# Fitting a minibinder to CorC, side chain by side chain

The starting design was a 63-residue minibinder whose three helices lay against a mostly helical patch of CorC, a magnesium and cobalt efflux protein.

Target sequence: MSEDDSSTHSPEPHEKRRSWLDRISSALSGEPSSREDLVELLRDAQSDGLIAADTLHMMEGAIAVSDLTVGDVMIPRSQMVALPADAKFLDLMKLVVESGHSRFPVHGEDKDEILGILLAKDLLRGVVADNGPGTIHELLRPAVLIPESKRLDVLLREFRQSRNHMAIVIDEHGGVAGLLTIEDVLEQIVGDIDDEHDEAENTDALIAAQADGQYVVDALTPIDDFNERFGADFDDDEYDTIGGLVTAAIGHLPEAGEELTLGRFVFRVASADARRVHAFHVGVLGAD

Starting design: MTEEEMLEELEKYPYPSLELAKKMFERYLKEEADELSDEQKEIVYKMYDMFKDEIIYEQIFGQ

Computed backbone of the complex, before any changes:
Amino acid sequence: MSEDDSSTHSPEPHEKRRSWLDRISSALSGEPSSREDLVELLRDAQSDGLIAADTLHMMEGAIAVSDLTVGDVMIPRSQMVALPADAKFLDLMKLVVESGHSRFPVHGEDKDEILGILLAKDLLRGVVADNGPGTIHELLRPAVLIPESKRLDVLLREFRQSRNHMAIVIDEHGGVAGLLTIEDVLEQIVGDIDDEHDEAENTDALIAAQADGQYVVDALTPIDDFNERFGADFDDDEYDTIGGLVTAAIGHLPEAGEELTLGRFVFRVASADARRVHAFHVGVLGAD
Amino acid sequence: MTEEEMLEELEKYPYPSLELAKKMFERYLKEEADELSDEQKEIVYKMYDMFKDEIIYEQIFGQ
């Protein structure tokens, strides 16, 4: 007597149908043994319509945050917008207006000497003062200092409890390594939702007219949509999107600011990363 | 309204009302008129516009 279990010999066609049901049952009853297994379970749930794509994206972001440290996501020192403590009041106003930030680290003579945080709204106290503010020191609030190694999930909990919005990141030597805001942490979880929604929902979001007669064109704009909008006849045989077409014509992945003229159109790269172009400024030659 | 009264309002509320913000910047511009260049006045106007937008945002969405 064969040692067949409760099944017969292996008739592959029938096992294929039952194997499908068994795979689903095993996935539902089996516990994930890794983060990758958990993420794949969530992706399967999205594919089956149990959760929305945006919900999946946020779940993946939350899982990723649990593995990250402050150093992984901080704005590094070289990219910080910080104010010198000896800046004049009108120079502070100019910097605030030009940057659009609501909070600024303030440093002394040494950029590693953080004296405090200036809130843009506290400049109103200088506007009100009869003889102007004395020094920027009178407007400063205490800085919160954190190490690069701090886990992001711990930091997020601390920001919520203390209602702090910004922390200065210090390295192992006590120097400034960078800064981090609660908005930066939340962005790691939420990401850029517009990329997926805009592509699925609205061609008008992909091509935006500007006041000066130019356009901002998302690189994912279908070539057919570009042709229809602008009366162009670009060929879509090899590429589906304007980003693919222009990148191929340049011959390499371009950096922001690179230009290419195709027919009567001037494409200037507005935004790109290491993998692709995101958007172009587009001008039409001969159209004033 | 005096400087002290304006500072008390700023301590009491996160942002002044639109009317008070306008008065604060108008007073500043009048008092500093002889010392501000045209370029500096433009910066002050841009700062006022930025705060006006922040006040409107706070009134609509709250914190």

All structures and binding outcomes here were predicted by computer, and none was measured.

The binder's first two helices gathered around CorC's hydrophobic L124, V127 and V128, with the target's charged K121, R125 and D130 at the rim. From a loop, binder L36 rested on target L90. The third helix laid I43, K46, M47 and M50 along the target's M93 to V97 stretch, while its F51 reached CorC's A120, K121 and L124.

## The third helix and the basic rim

The first step combined E11D, M47A and F51Q, which kept predicted affinity near the starting baseline. On helix 1, D11 formed a salt bridge with target R125, which the glutamate had only grazed. On helix 3, M47 had touched target M93, V96, V97 and L123, but the small alanine reached only M93. Q51 stayed against target L124 and hydrogen-bonded to the backbone of A120. The binder shifted and picked up contacts elsewhere, so gains may have offset the lost packing. None of these substitutions was kept.

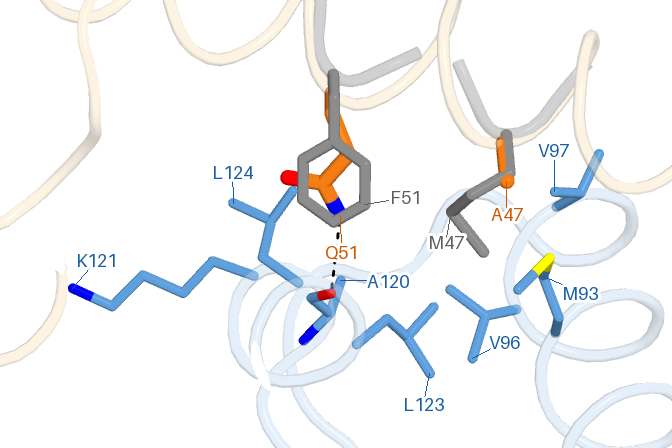
F51Q and M47A beside target M93, V97, A120 and L124, with old side chains in gray, new ones in orange and target residues in blue. Only one of the repeated predictions is pictured each time, with dashes for its possible hydrogen bonds; only those that persist from model to model count as bonds in the text.

The next step brought together E11D, P14D and M47L, and this variant's predicted affinity increased. D11 again paired with target R125. In the following loop, D14 made a salt bridge with target K121, which proline had hardly touched. L47 gave up target V96 but held M93, V97 and L123, and binder Y28 gained contact with M93.

Matching the basic rim with acids while keeping a sizeable hydrophobic residue at 47 plausibly helped, though the credit could not be divided. All three substitutions were carried forward as the best design so far.

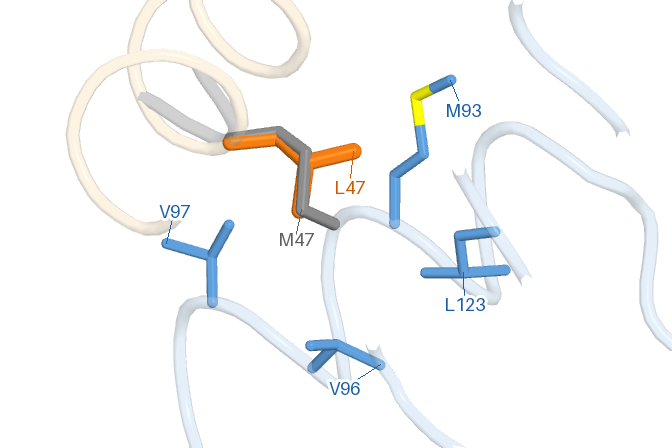
M47L among target M93, V96, V97 and L123, with the old binder laid onto the new pose.

For D49Y, the computed verdict was essentially unchanged binding. Neither aspartate nor tyrosine at this helix 3 position made lasting contact with CorC, which probably explains the indifference even though the pose moved. D49 stayed.

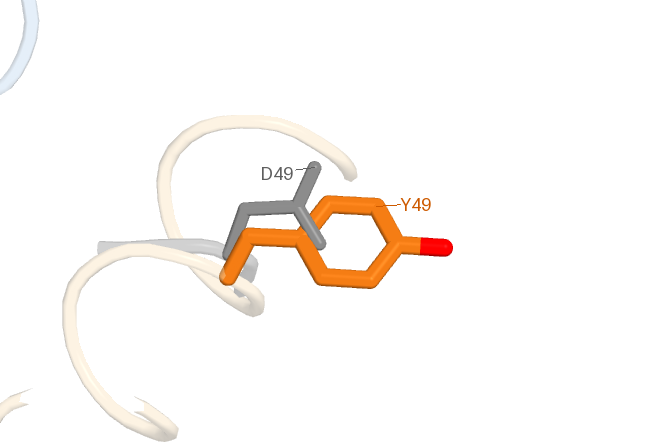
D49Y, with no target residue near enough to be drawn.

## Along the helices and out to the edges

When M24I, E42K and K52M were introduced into the best design so far, predicted binding was greatly weakened. On helix 2, M24 had touched target V128, and isoleucine reached L124 and V127 as well. The two helix 3 positions, previously free of steady contacts, now met another part of CorC: K42 paired with E238 and leaned on Y239, while M52 lay against R275.

In this altered pose, binder D14 lost its salt bridge to K121, L47 left target L123, and E3 no longer packed against target D130. The new contacts may have come at the expense of a better fit, and the set was dropped.

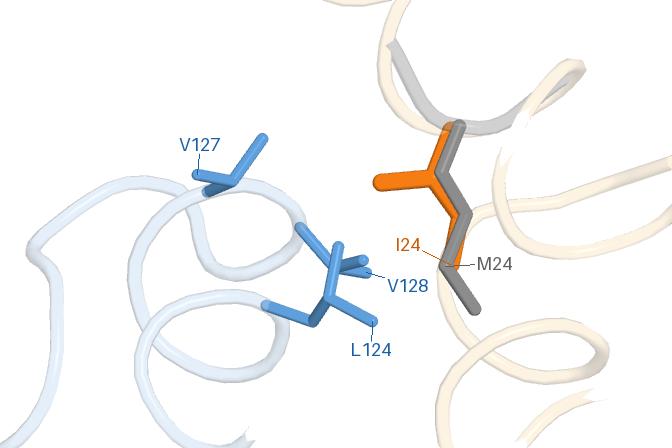
M24I beside target L124, V127 and V128, with the old binder laid onto the new pose.

Modelled binding by the I43T variant resembled that of the best design so far. Despite a shift in pose, threonine sat against target M93 and K94 as isoleucine had. Its similar branched shape may have been enough at this spot on helix 3, but I43 was retained.

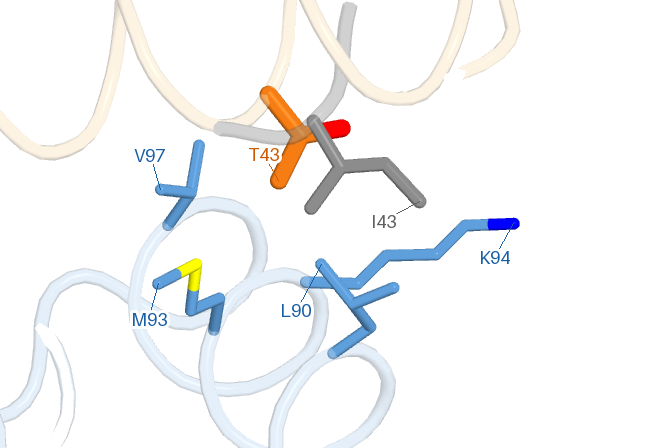
I43T with target L90, M93, K94 and V97.

Against the same baseline, E3K left predicted affinity about level. Near the start of helix 1, glutamate had hydrogen-bonded to the backbone of target D130 while sitting close to its negative charge. Lysine formed a salt bridge with D130 and touched target V128, but the binder moved and its R27 lost its own bridge to D130. One ion pair apparently just replaced another, and E3 stayed.

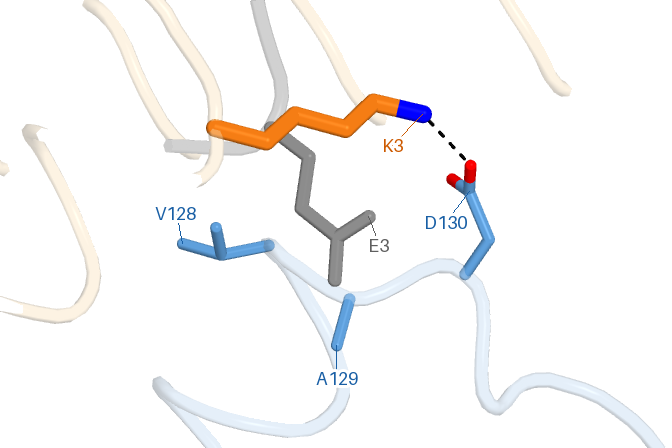
E3K next to target V128, A129 and D130.

## Around the hydrophobic patch

The next variant carried L10F, Y28H and L36N, and its predicted affinity decreased sharply. L10 on helix 1 had lain against target L124 and R125, Y28 on helix 2 against M93 and V127, and the loop's L36 against L90. The variant could not be placed reliably, so its contacts were unknown. Extra bulk at 10 or greater polarity at 28 and 36 could have suited this oily surface poorly. All three were discarded.

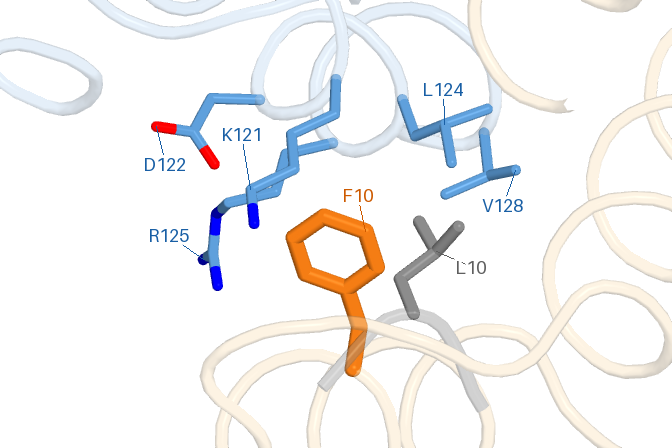
L10F near target K121, L124, R125 and V128.

The verdict on E42K alone was little change in predicted binding, and it was not kept. Neither side chain engaged CorC steadily, so the earlier salt bridge to target E238 did not recur. This suggested that the large loss in that earlier step had needed M24I, K52M or the combination.

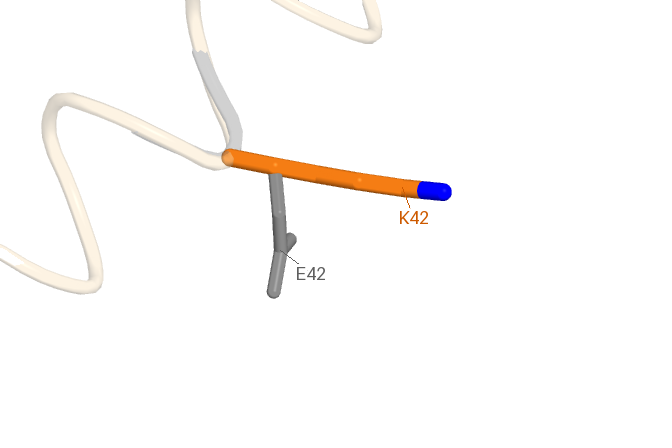
E42K, with the old binder laid onto the new pose and no target residue close enough to be drawn.

With M24Y, I43L and K46M introduced together, modelled binding became far weaker. The original residues had rested on CorC, M24 on V128, I43 on M93 and K94, and K46 on V97. No trustworthy pose emerged for the variant, so contacts could not explain the loss, and the set was rejected. Both replacements of M24 had come with large losses, but neither was tested alone.

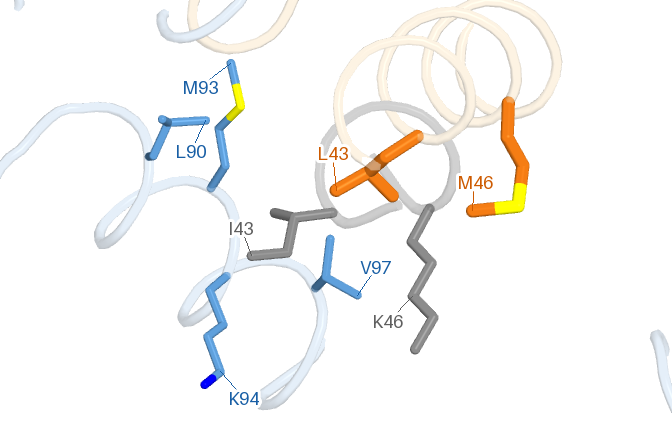
I43L and K46M near target L90, M93, K94 and V97, with the variant laid onto the earlier design's pose.

Predicted binding by the L36A variant trailed far behind that of the best design so far. Leucine had covered target L90, and trimming it to a methyl group left the binder without a dependable placement. The larger hydrophobic side chain probably anchored the loop to CorC or supported the binder's own fold, a reading that also fits the earlier variant containing L36N. L36 stayed.

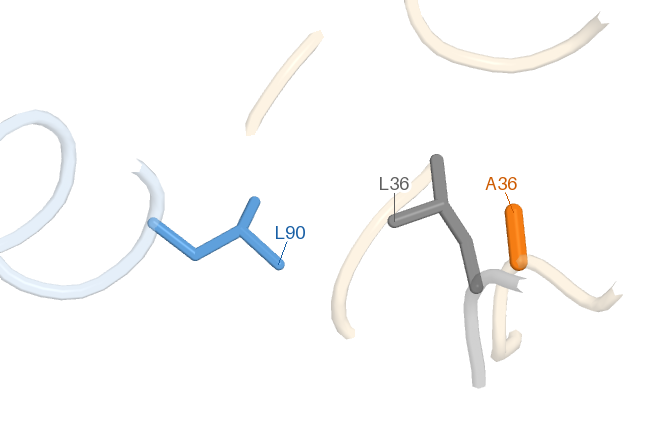
L36A beside target L90, with the variant laid onto the earlier design's pose.

Relative to the best design so far, E3R, L7D and L47I together lowered predicted affinity steeply. Binder E3 had sat by target A129 and D130, L7 against R125 and V128, and L47 against M93, V97 and L123. The variant's pose was too uncertain to read. Putting a charge beside V128 through L7D might have been costly, but this step could not isolate it, and nothing was carried forward.

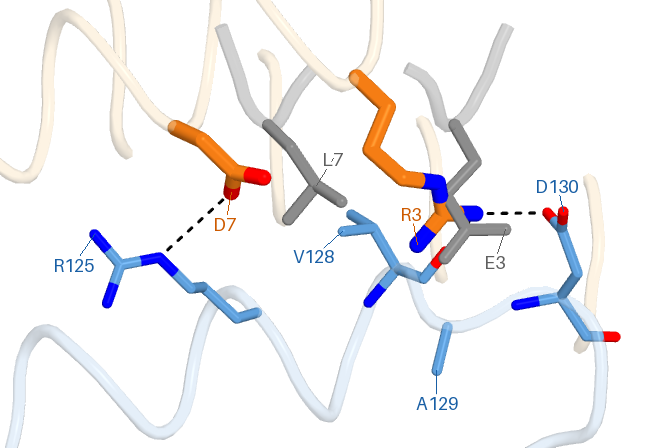
E3R and L7D near target R125, V128, A129 and D130.

## Facing CorC's L123 and L124

With L47I alone, computed affinity fell a long way. Isoleucine kept target M93 and V97 but touched V96 in place of L123, and binder Y28 lost its contact with M93. This substitution could therefore have accounted for the previous loss by itself.

Isoleucine branches closer to the backbone than leucine, and that shape may have fitted poorly here. Losing L123 was unlikely to be the whole story, since the first step's M47A variant had also lost it, among other changes, at no net cost. L47 was retained.

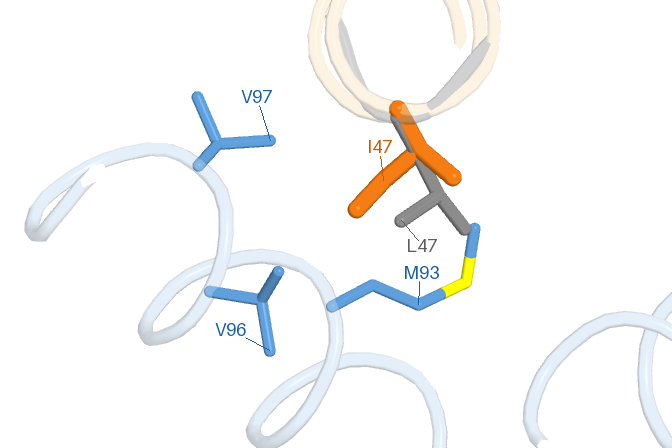
L47I against target M93, V96 and V97, with the old binder laid onto the new pose.

The verdict on F51L was improved predicted binding. On helix 3, leucine touched target A120, K121 and L124, just as phenylalanine had. The pose shifted and binder D14 lost its salt bridge to K121, so the contacts did not explain the gain. Perhaps the smaller side chain settled more easily than the rigid ring. F51L joined the best design so far.

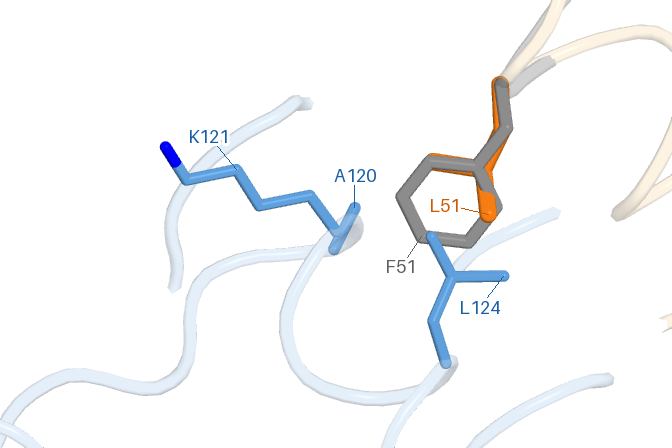
F51L beside target A120, K121 and L124, with the old binder laid onto the new pose.

When A21L was added to that design, predicted binding improved. Alanine on helix 2 had made no lasting contact with CorC, whereas leucine reached target L124, already bordered by binder L10, P16, F25 and L51. The longer side chain likely filled a gap in this hydrophobic cluster, and it was kept.

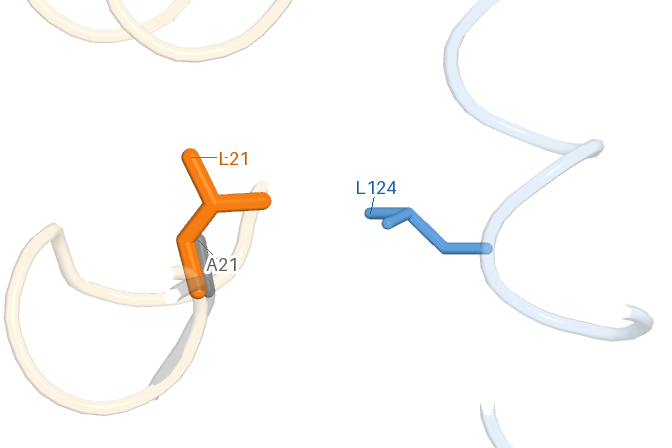
A21L next to target L124, with the old binder laid onto the new pose.

## The whole interface

The best design overall carried E11D, P14D, A21L, M47L and F51L, and its predicted binding was far better than that of the start. In its confidently modelled interface, the salt bridge from binder D14 to target K121 was back, and binder E54 hydrogen-bonded to target S102.

Final design: MTEEEMLEELDKYDYPSLELLKKMFERYLKEEADELSDEQKEIVYKLYDMLKDEIIYEQIFGQ

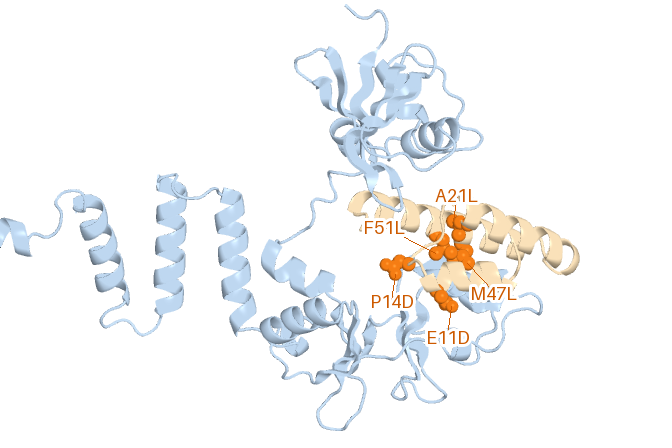
The final complex, with CorC in pale blue, the binder in pale orange and side chains that differ from the start as orange spheres.

Against this face of CorC, the predictions favored well-fitted hydrophobic side chains. The clearest evidence was for leucine at binder position 36 against target L90, at 47 against M93, V97 and L123, and at 21 and 51 against L124. Aspartates at 11 and 14 complemented target R125 and K121, although their benefit appeared only together with M47L.

The predictions were largely indifferent to the single substitutions tried at binder positions 3, 42, 43 and 49. They argued against shrinking L36 to alanine or putting isoleucine at 47 and, less certainly because those changes came in groups, against disturbing the binder's L7, L10, M24 or Y28.